Q: The target is a CENP-V/GFA domain-containing protein from Gammaproteobacteria.

Target sequence: MNRVAQCACKNVEVSVKGDHVRHIACHCDYCQRMSGSVATLCAVYKEEDFLSATGDTTVYELPKWPGAKKYFCSSCGSTVHWVNPVAFPGMHMIAGGCFADPDFPAPDTVTQTKYRQPWCPEFEGADHYEGYSGK

Starting nanobody, numbered sequentially along the chain: QVKLEESGGGLVQAGRSLRLSCAASEHLTSLWTMGWFRQAPGKERESVAVINWEFDATSYADSVKGRFTISRDNAKKTLYLQMNSLKPEDTAVYYCAALRNWFRPDFSWGQGTQVTVSS

This is the structural model for those sequences.
């Protein structure tokens, strides 16, 4: 089963195969600023399941993360996908909202809930962590 | 903050092996990623080997692939680095690192253990 994620203007398109390993909603203050929203949604795929990326992206190399790269659309600025070999070795991450599919599975993991705004509804059916993952 | 204590460094002849250990103050399953970094004199700290517990995934620097193996013992709260076929270029202070946050680089570091490889 293939899935397609796109930036807002649809110039950038990413194709993946099969199911994600994890779908994460992180509420930390860094992730809120990164997304400009209540959380960052991160769909984690094995690198072997990342099929293709097309369209014109600009690469932002995260200076405190060796080898980490964030790809955003050169035209509309949407962040679509990224890699981080230290935090997510062997994985390719897709912005969960870029699937724009009401049937895309909900986050299964929610982290840093101590930063969640009180007016933001909680994700149902997920494992919730007040702080770091695994707790 | 998790406390990390490295051991197992020392002076060793090229071609020989060492195993480094890193004792953690808490269960490894409460951490997202752990790894080994190293810093040679006059150089910046570099990633050597990392392991993500959740995905059972690893990554190695190209210079150590096939020679070094990262592993863990959850019951002992200990991370290992098996270093085989050591070269003088592997001489460095080796640091154990742990990370809880998946997106913010809030690393916890050990104090380091010296590895010196003589030719």
């Amino acid at each position: 089963m293939n899935r397609v994620a796109q930036c807002a203007c649809k110039n950038v398109e990413v194709s993946v195969k099969g199911d994600h390993v994890r779908h994460i909603a992180c509420h930390c203050d860094y992730c809120q600023r990164m997304s400009g929203s209540v959380a960052t949604l991160c769909a984690v795929y094995k690198e072997e399941d990342f099929l293709s990326a097309t369209g014109d992206t600009t690469v932002y190399e995260l200076p405190k993360w060796p080898g980490a790269k964030k790809y955003f659309c050169s035209s509309c600025g949407s962040t679509v996908h990224w890699v981080n070999p230290v935090a997510f070795p062997g994985m390719h991450m897709i912005a969960g909202g870029c699937f724009a599919d009401p049937d895309f599975p909900a986050p299964d993991t929610v982290t840093q809930t101590k930063y969640r705004q009180p007016w933001c509804p909680e994700f149902e059916g997920a494992d919730h962590y007040e702080g770091y993952s695994g707790k | 903050q998790v406390k990390l204590e490295e051991s197992g460094g020392g002076l060793v002849q090229a071609g020989r092996s060492l195993r480094l250990s890193c004792a953690a103050s808490e269960h490894l399953t409460s951490l997202w990623t752990m790894g080994w970094f190293r810093q040679a004199p006059g150089k910046e700290r570099e990633s050597v080997a990392v392991i993500n517990w959740e995905f059972d995934a690893t990554s190695y620097a190209d210079s150590v692939k096939g020679r070094f193996t990262i592993s863990r013992d959850n019951a002992k709260k200990t991370l290992y680095l098996q270093m085989n076929s050591l070269k003088p270029e592997d001489t460095a202070v080796y640091y154990c690192a742990a990370l809880r946050n998946w997106f913010r680089p809030d690393f916890s570091w050990g104090q380091g253990t010296q590895v010196t490889v003589s030719s």

A: Every structure and outcome here is predicted, and none rests on a binding measurement.

Q: What does the first trial, N52V in the binder's CDR2, do?

A: It is expected to make little difference. Valine rests against target Pro89 just as asparagine does, so this contact seems not to need an amide. The starting design remains the incumbent, meaning the best so far.

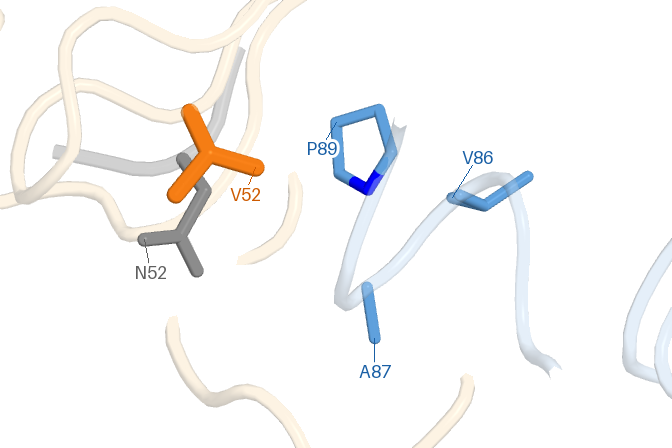
N52V near target Val86, Ala87 and Pro89, with the old side chain gray, the new one orange and target residues blue. These views use one predicted model apiece and draw its polar contacts as dashes; the text follows the consensus of the predictions, so the two can differ.

Q: What about F107G in CDR3?

A: The predicted effect is neutral, and the incumbent stays. Glycine gives up the ring's packing on target Trp65 and Val86, and the binder shifts. CDR2 loses contacts while CDR1 gains some, including a backbone hydrogen bond from binder Thr29 to target Tyr132, which may offset the loss.

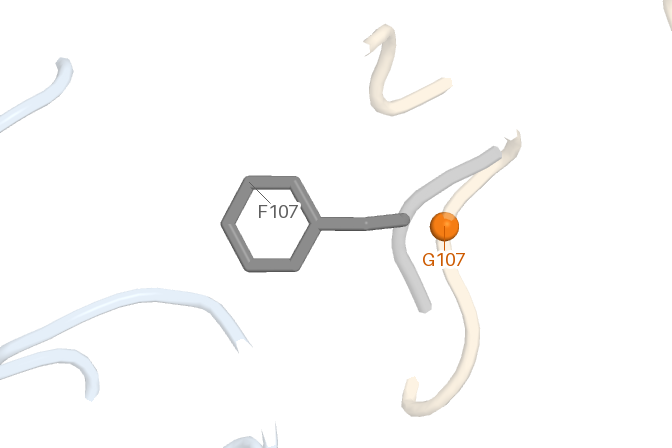
F107G, with the old binder laid onto the new pose.

Q: And R100D with F103Y, both in CDR3?

A: The pair is expected to hurt badly. In the incumbent, Arg100 sits near the like-charged target Lys135, and Phe103 packs against target Ile24, Cys26, Cys31, Cys42 and Phe88. The variant has no reliable placement. A hydroxyl may suit that nonpolar patch poorly, but either substitution could be responsible.

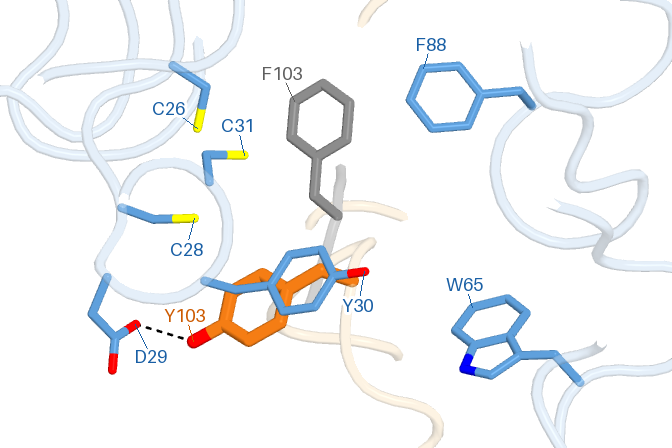
F103Y beside target Cys26, Cys31, Phe88 and their neighbors.

Q: How does W102P in the same loop fare?

A: It is expected to help, and it enters the incumbent. Tryptophan touches target Ile24, Phe88 and Thr111; proline keeps Phe88 and picks up Tyr132. Its compact ring restricts the backbone and may hold the loop against those two aromatic side chains.

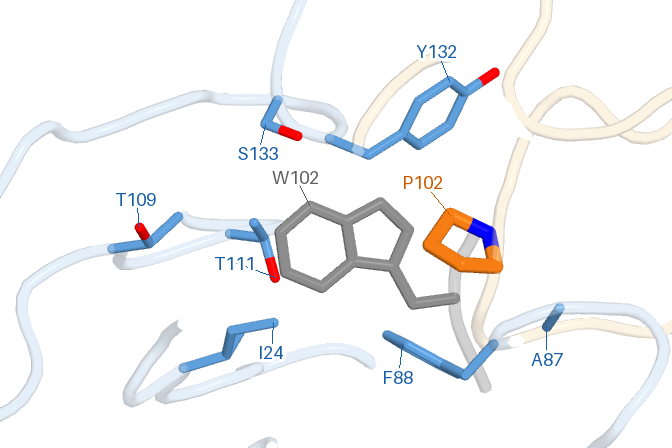
W102P with target Ile24, Phe88, Thr111 and Tyr132.

Q: What happens with W32S in CDR1 and P105L in CDR3?

A: Together they are expected to hurt greatly. Binder Trp32 hydrogen-bonds to the backbone of target Ala87 and lies against Ala87 and Phe88, whereas serine touches Tyr132 instead. Leucine keeps proline's contacts with target Lys64 and Trp65. The lost tryptophan looks the likelier cause, though the trial does not isolate it.

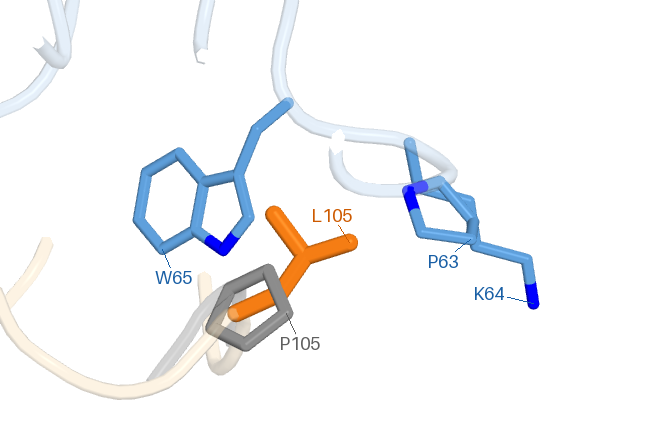
P105L next to target Pro63, Lys64 and Trp65.

Q: And T33S in CDR1 with N101D in CDR3?

A: No real change is expected, so neither is kept. Serine preserves threonine's hydrogen bond to the backbone of target Val86 but loses the packing there. Aspartate trades contact with target Tyr132 for a hydrogen bond to Gln112. With a few new contacts elsewhere, gains and losses may cancel.

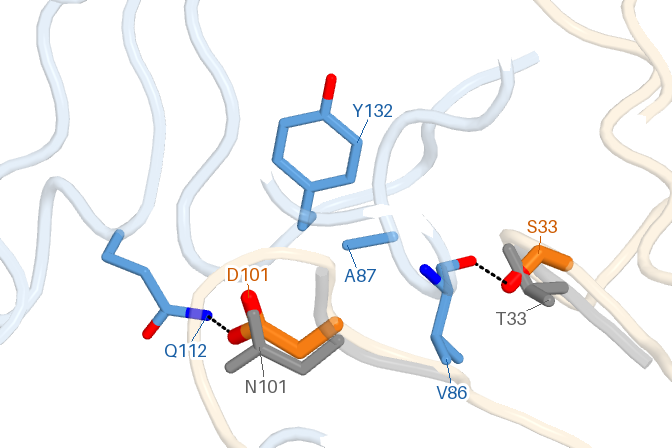
N101D and T33S with target Val86, Ala87, Gln112 and Tyr132.

Q: What of A57G in CDR2 with F103N in CDR3?

A: This combination is expected to help, and both carry forward. Glycine only grazes target Pro89, where alanine packs, but neighboring binder Thr58 gains a backbone hydrogen bond to target Gly90, perhaps because the chains can approach more closely. Asparagine leaves the target patch around Ile24 and Cys26 for Tyr132. Neither substitution can take sole credit.

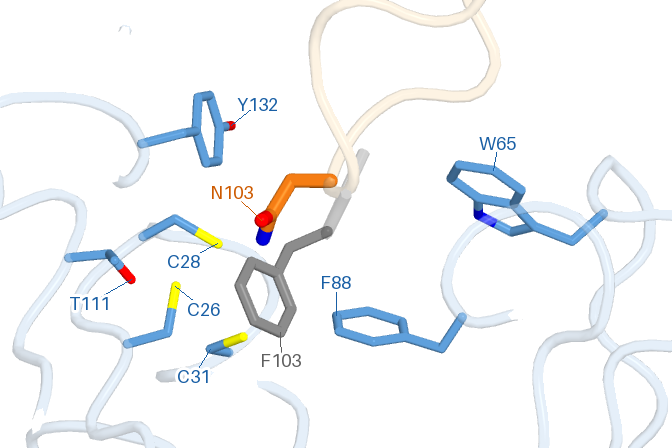
F103N with target Cys26, Cys31, Phe88 and Tyr132.

Q: How about V50L in CDR2 with N101G in CDR3?

A: They are expected to hurt. Leucine meets target Val86 and Pro89 as valine does, but glycine loses both the hydrogen bond and the packing that binder Asn101 now makes with target Tyr132. That may be the cost, along with the contacts binder Thr33 and Leu99 lose at target Ala87.

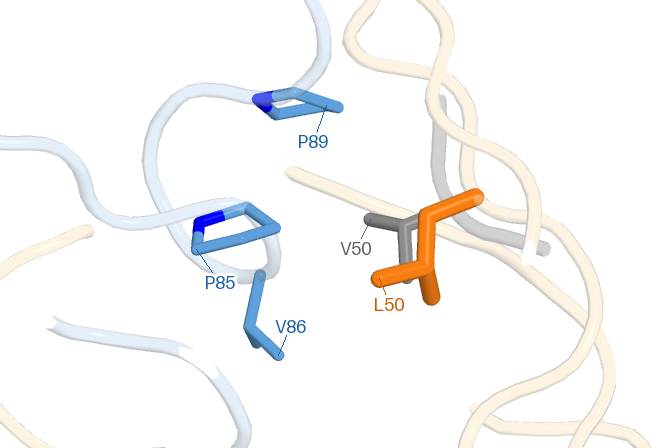
V50L near target Pro85, Val86 and Pro89.

Q: What do T33I in CDR1 and P105V in CDR3 do?

A: They are expected to hurt severely. The variant cannot be placed with confidence, so its contacts are unknown. Isoleucine lacks the hydroxyl that threonine can offer the backbone of target Val86, and valine may loosen the loop where proline meets target Lys64 and Trp65.

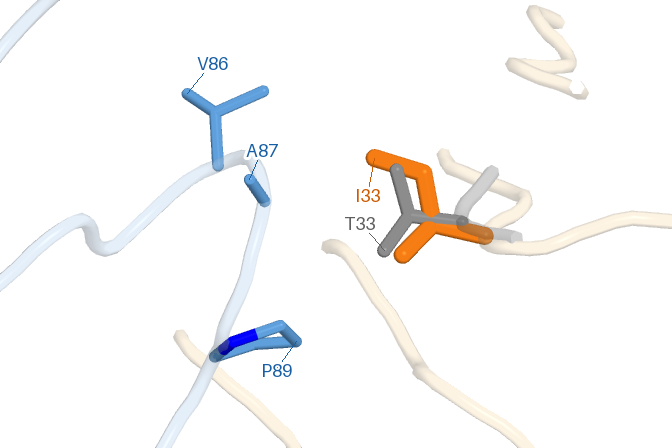
T33I beside target Val86, Ala87 and Pro89.

Q: And F55D with S59W, both in CDR2?

A: These too are expected to hurt a great deal, leaving no dependable model of the complex. Binder Phe55 lies against target Val21, Phe88 and Met91, a greasy setting for a charge. Binder Ser59 hydrogen-bonds to the backbone of target Pro85, where tryptophan may be too bulky. Either could explain the result.

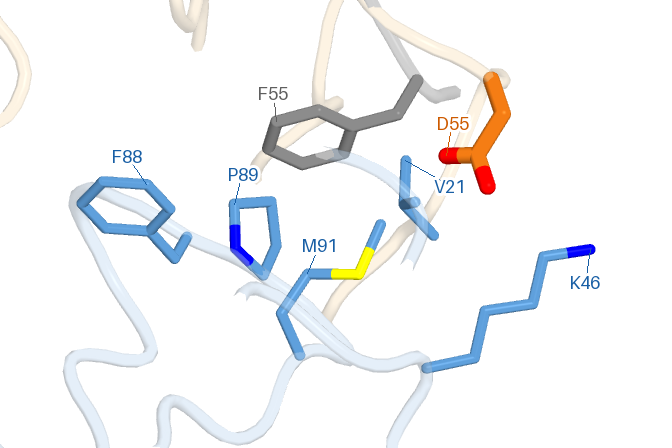
F55D with target Val21, Phe88 and Met91.

Q: What does T33K in CDR1 do alone?

A: Lysine is expected to hurt badly. Threonine hydrogen-bonds to the backbone of target Val86 and nestles against Ala87 and Pro89, while the variant finds no convincing position. Given the serine and isoleucine trials, this site appears to prefer a small side chain with a hydroxyl.

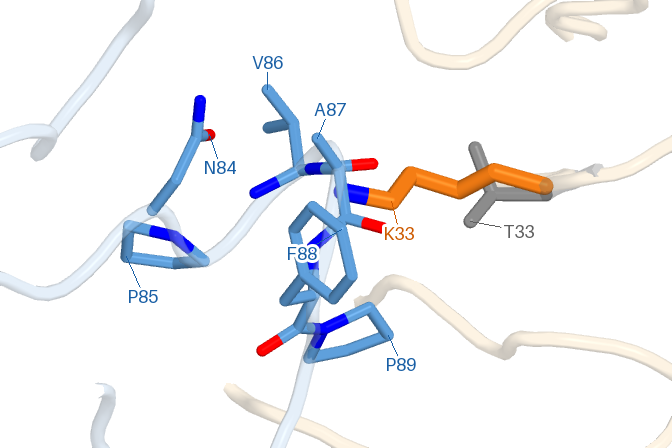
T33K laid onto the earlier design's pose, with target Asn84 through Pro89.

Q: What about S30D in CDR1 with V50P in CDR2?

A: The pair is expected to hurt. Binder residue 30 only brushes target Lys135 either way, and proline keeps valine's contacts with target Val86 and Pro89. However, binder Ser59 loses its hydrogen bond and Thr33 its packing, so proline may distort the surrounding strand.

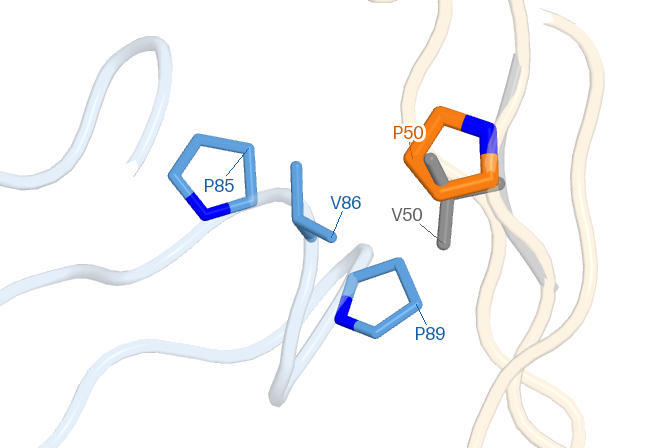
V50P near target Pro85, Val86 and Pro89.

Q: How do E54Y in CDR2 and P105T in CDR3 fare?

A: They are expected to hurt substantially. Binder Glu54 forms a salt bridge with target Arg22, which tyrosine exchanges for a glancing touch on Ser133. Threonine still reaches target Lys64 and Trp65. The missing charge pair is a plausible cause, but so is the loss of proline's rigidity.

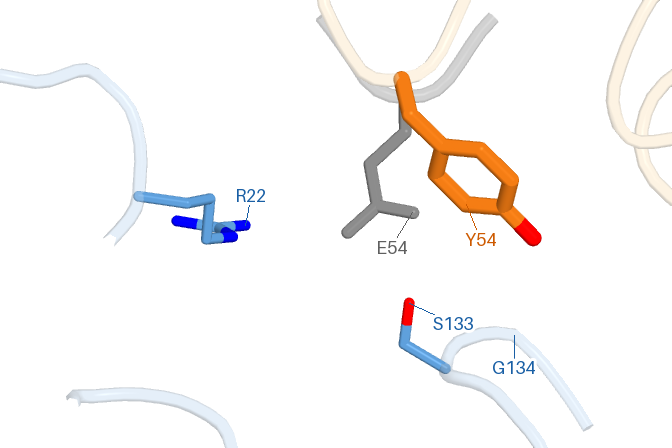
E54Y with target Arg22, Ser133 and Gly134.

Q: And G57M in CDR2 with N101M in CDR3?

A: The two methionines are expected to hurt. Binder Met57 adds packing on target Gly90 and Met91, but the backbone bond from binder Thr58 to Gly90 disappears. Binder Met101 touches target Tyr132 without asparagine's hydrogen bond. Extra nonpolar contact seems a poor exchange for these bonds.

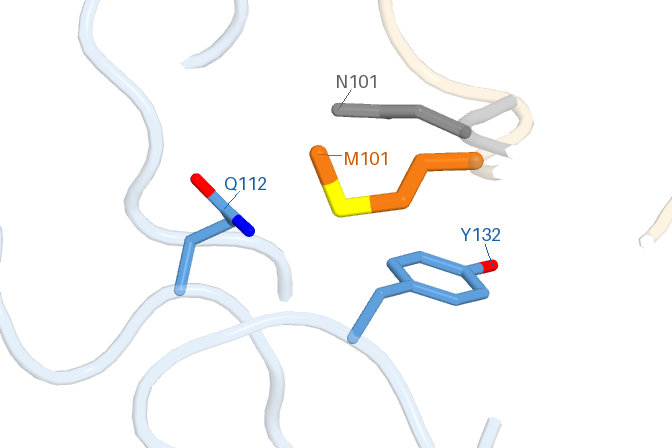
N101M beside target Gln112 and Tyr132.

Q: What if P102W and N103F restore the starting CDR3?

A: The reversal is expected to hurt greatly. Both positions leave target Tyr132, and the large rings spread over Ile24, Phe88 and the nearby cysteines. Meanwhile binder Trp32 and Thr33 lose packing on target Ala87. The rings touch more of the target, but possibly at the expense of how CDR1 sits.

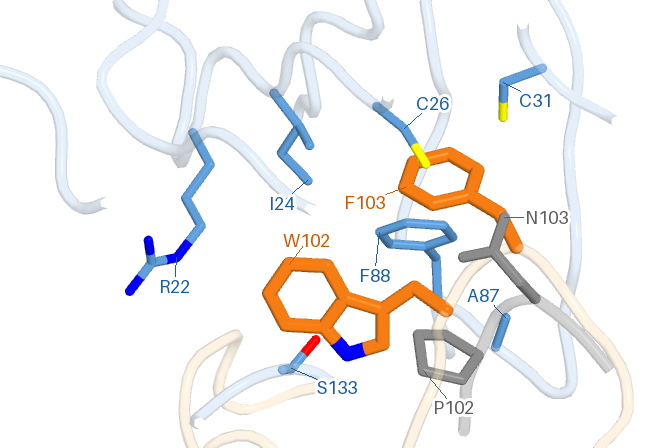
P102W and N103F with target Ile24, Cys26, Cys31 and Phe88.

Q: What does S30F in CDR1 do?

A: It is expected to hurt badly. Serine merely skims target Lys135, and phenylalanine Gly134, so local contacts do not explain it. The effect may be indirect: binder Thr33 switches its hydrogen bond from target Val86 to Ala87, and binder Trp32 and Phe55 lose packing on target Ala87 and Phe88, respectively.

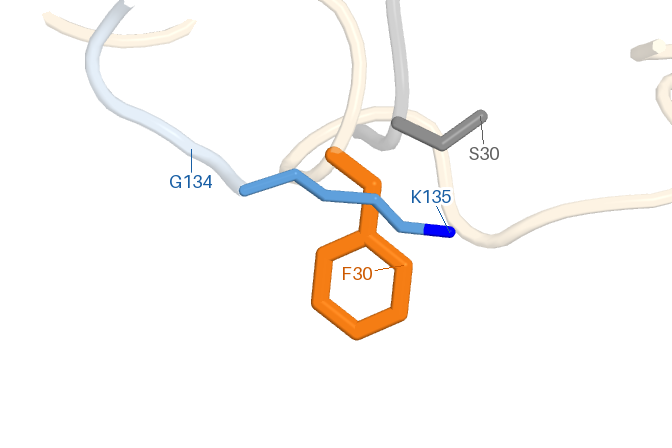
S30F near target Gly134 and Lys135.

Q: And V50N with F55L, both in CDR2?

A: They are expected to help, and the variant becomes the incumbent. Asparagine retains valine's contacts with target Val86 and Pro89. Leucine keeps target Phe88 and trades Val21 and Met91 for Arg22, while binder Thr33 adds a hydrogen bond to the backbone of target Ala87. The fit along that loop may improve, though the two contributions cannot be separated.

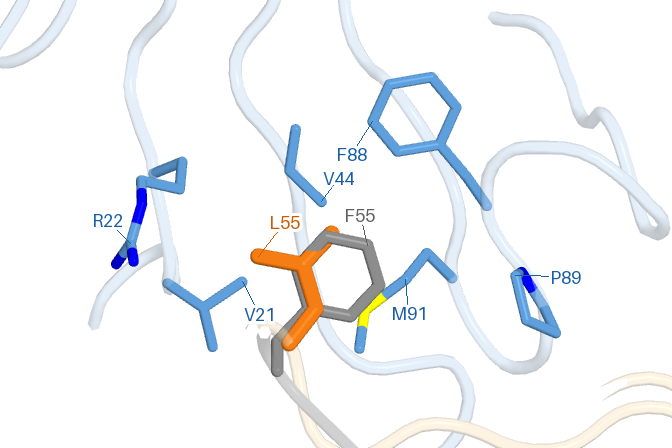
F55L with target Val21, Arg22, Phe88 and Met91.

Q: Which design is best overall?

A: The one carrying V50N, F55L, A57G, W102P and F103N. It is predicted to be far better than the start, with a confidently modelled interface.

Its sequence: QVKLEESGGGLVQAGRSLRLSCAASEHLTSLWTMGWFRQAPGKERESVANINWELDGTSYADSVKGRFTISRDNAKKTLYLQMNSLKPEDTAVYYCAALRNPNRPDFSWGQGTQVTVSS

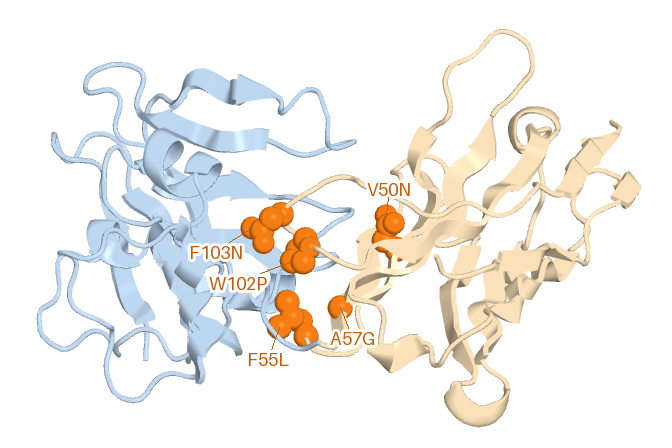
The final complex, target pale blue and binder pale orange, with side chains that differ from the start as orange spheres.

Q: What does this target want from a binder?

A: The predictions favor hydrogen bonds to the backbone of the target loop from Pro85 to Gly90, supplied by binder Trp32, Thr33, Ser59 and the backbone of Thr58. Around them they favor Asn50, a minimal Gly57, a nonpolar Leu55 on target Phe88 and an acidic Glu54 facing target Arg22, although these preferences come from paired substitutions.

In CDR3, they favor the compact Asn101, Pro102 and Asn103, the first two lying against target Tyr132. Binder Leu99, Pro105 and Phe107 cover target Trp65, though Phe107 appears dispensable.

On the binder, they argue against a large ring at 30, a long charged side chain at 33 and paired aromatics at 102 and 103. Less certainly, they disfavor charge at 55, bulk at 57 or 59, proline at 50, losing the polar side chain at 101 and replacing Pro105.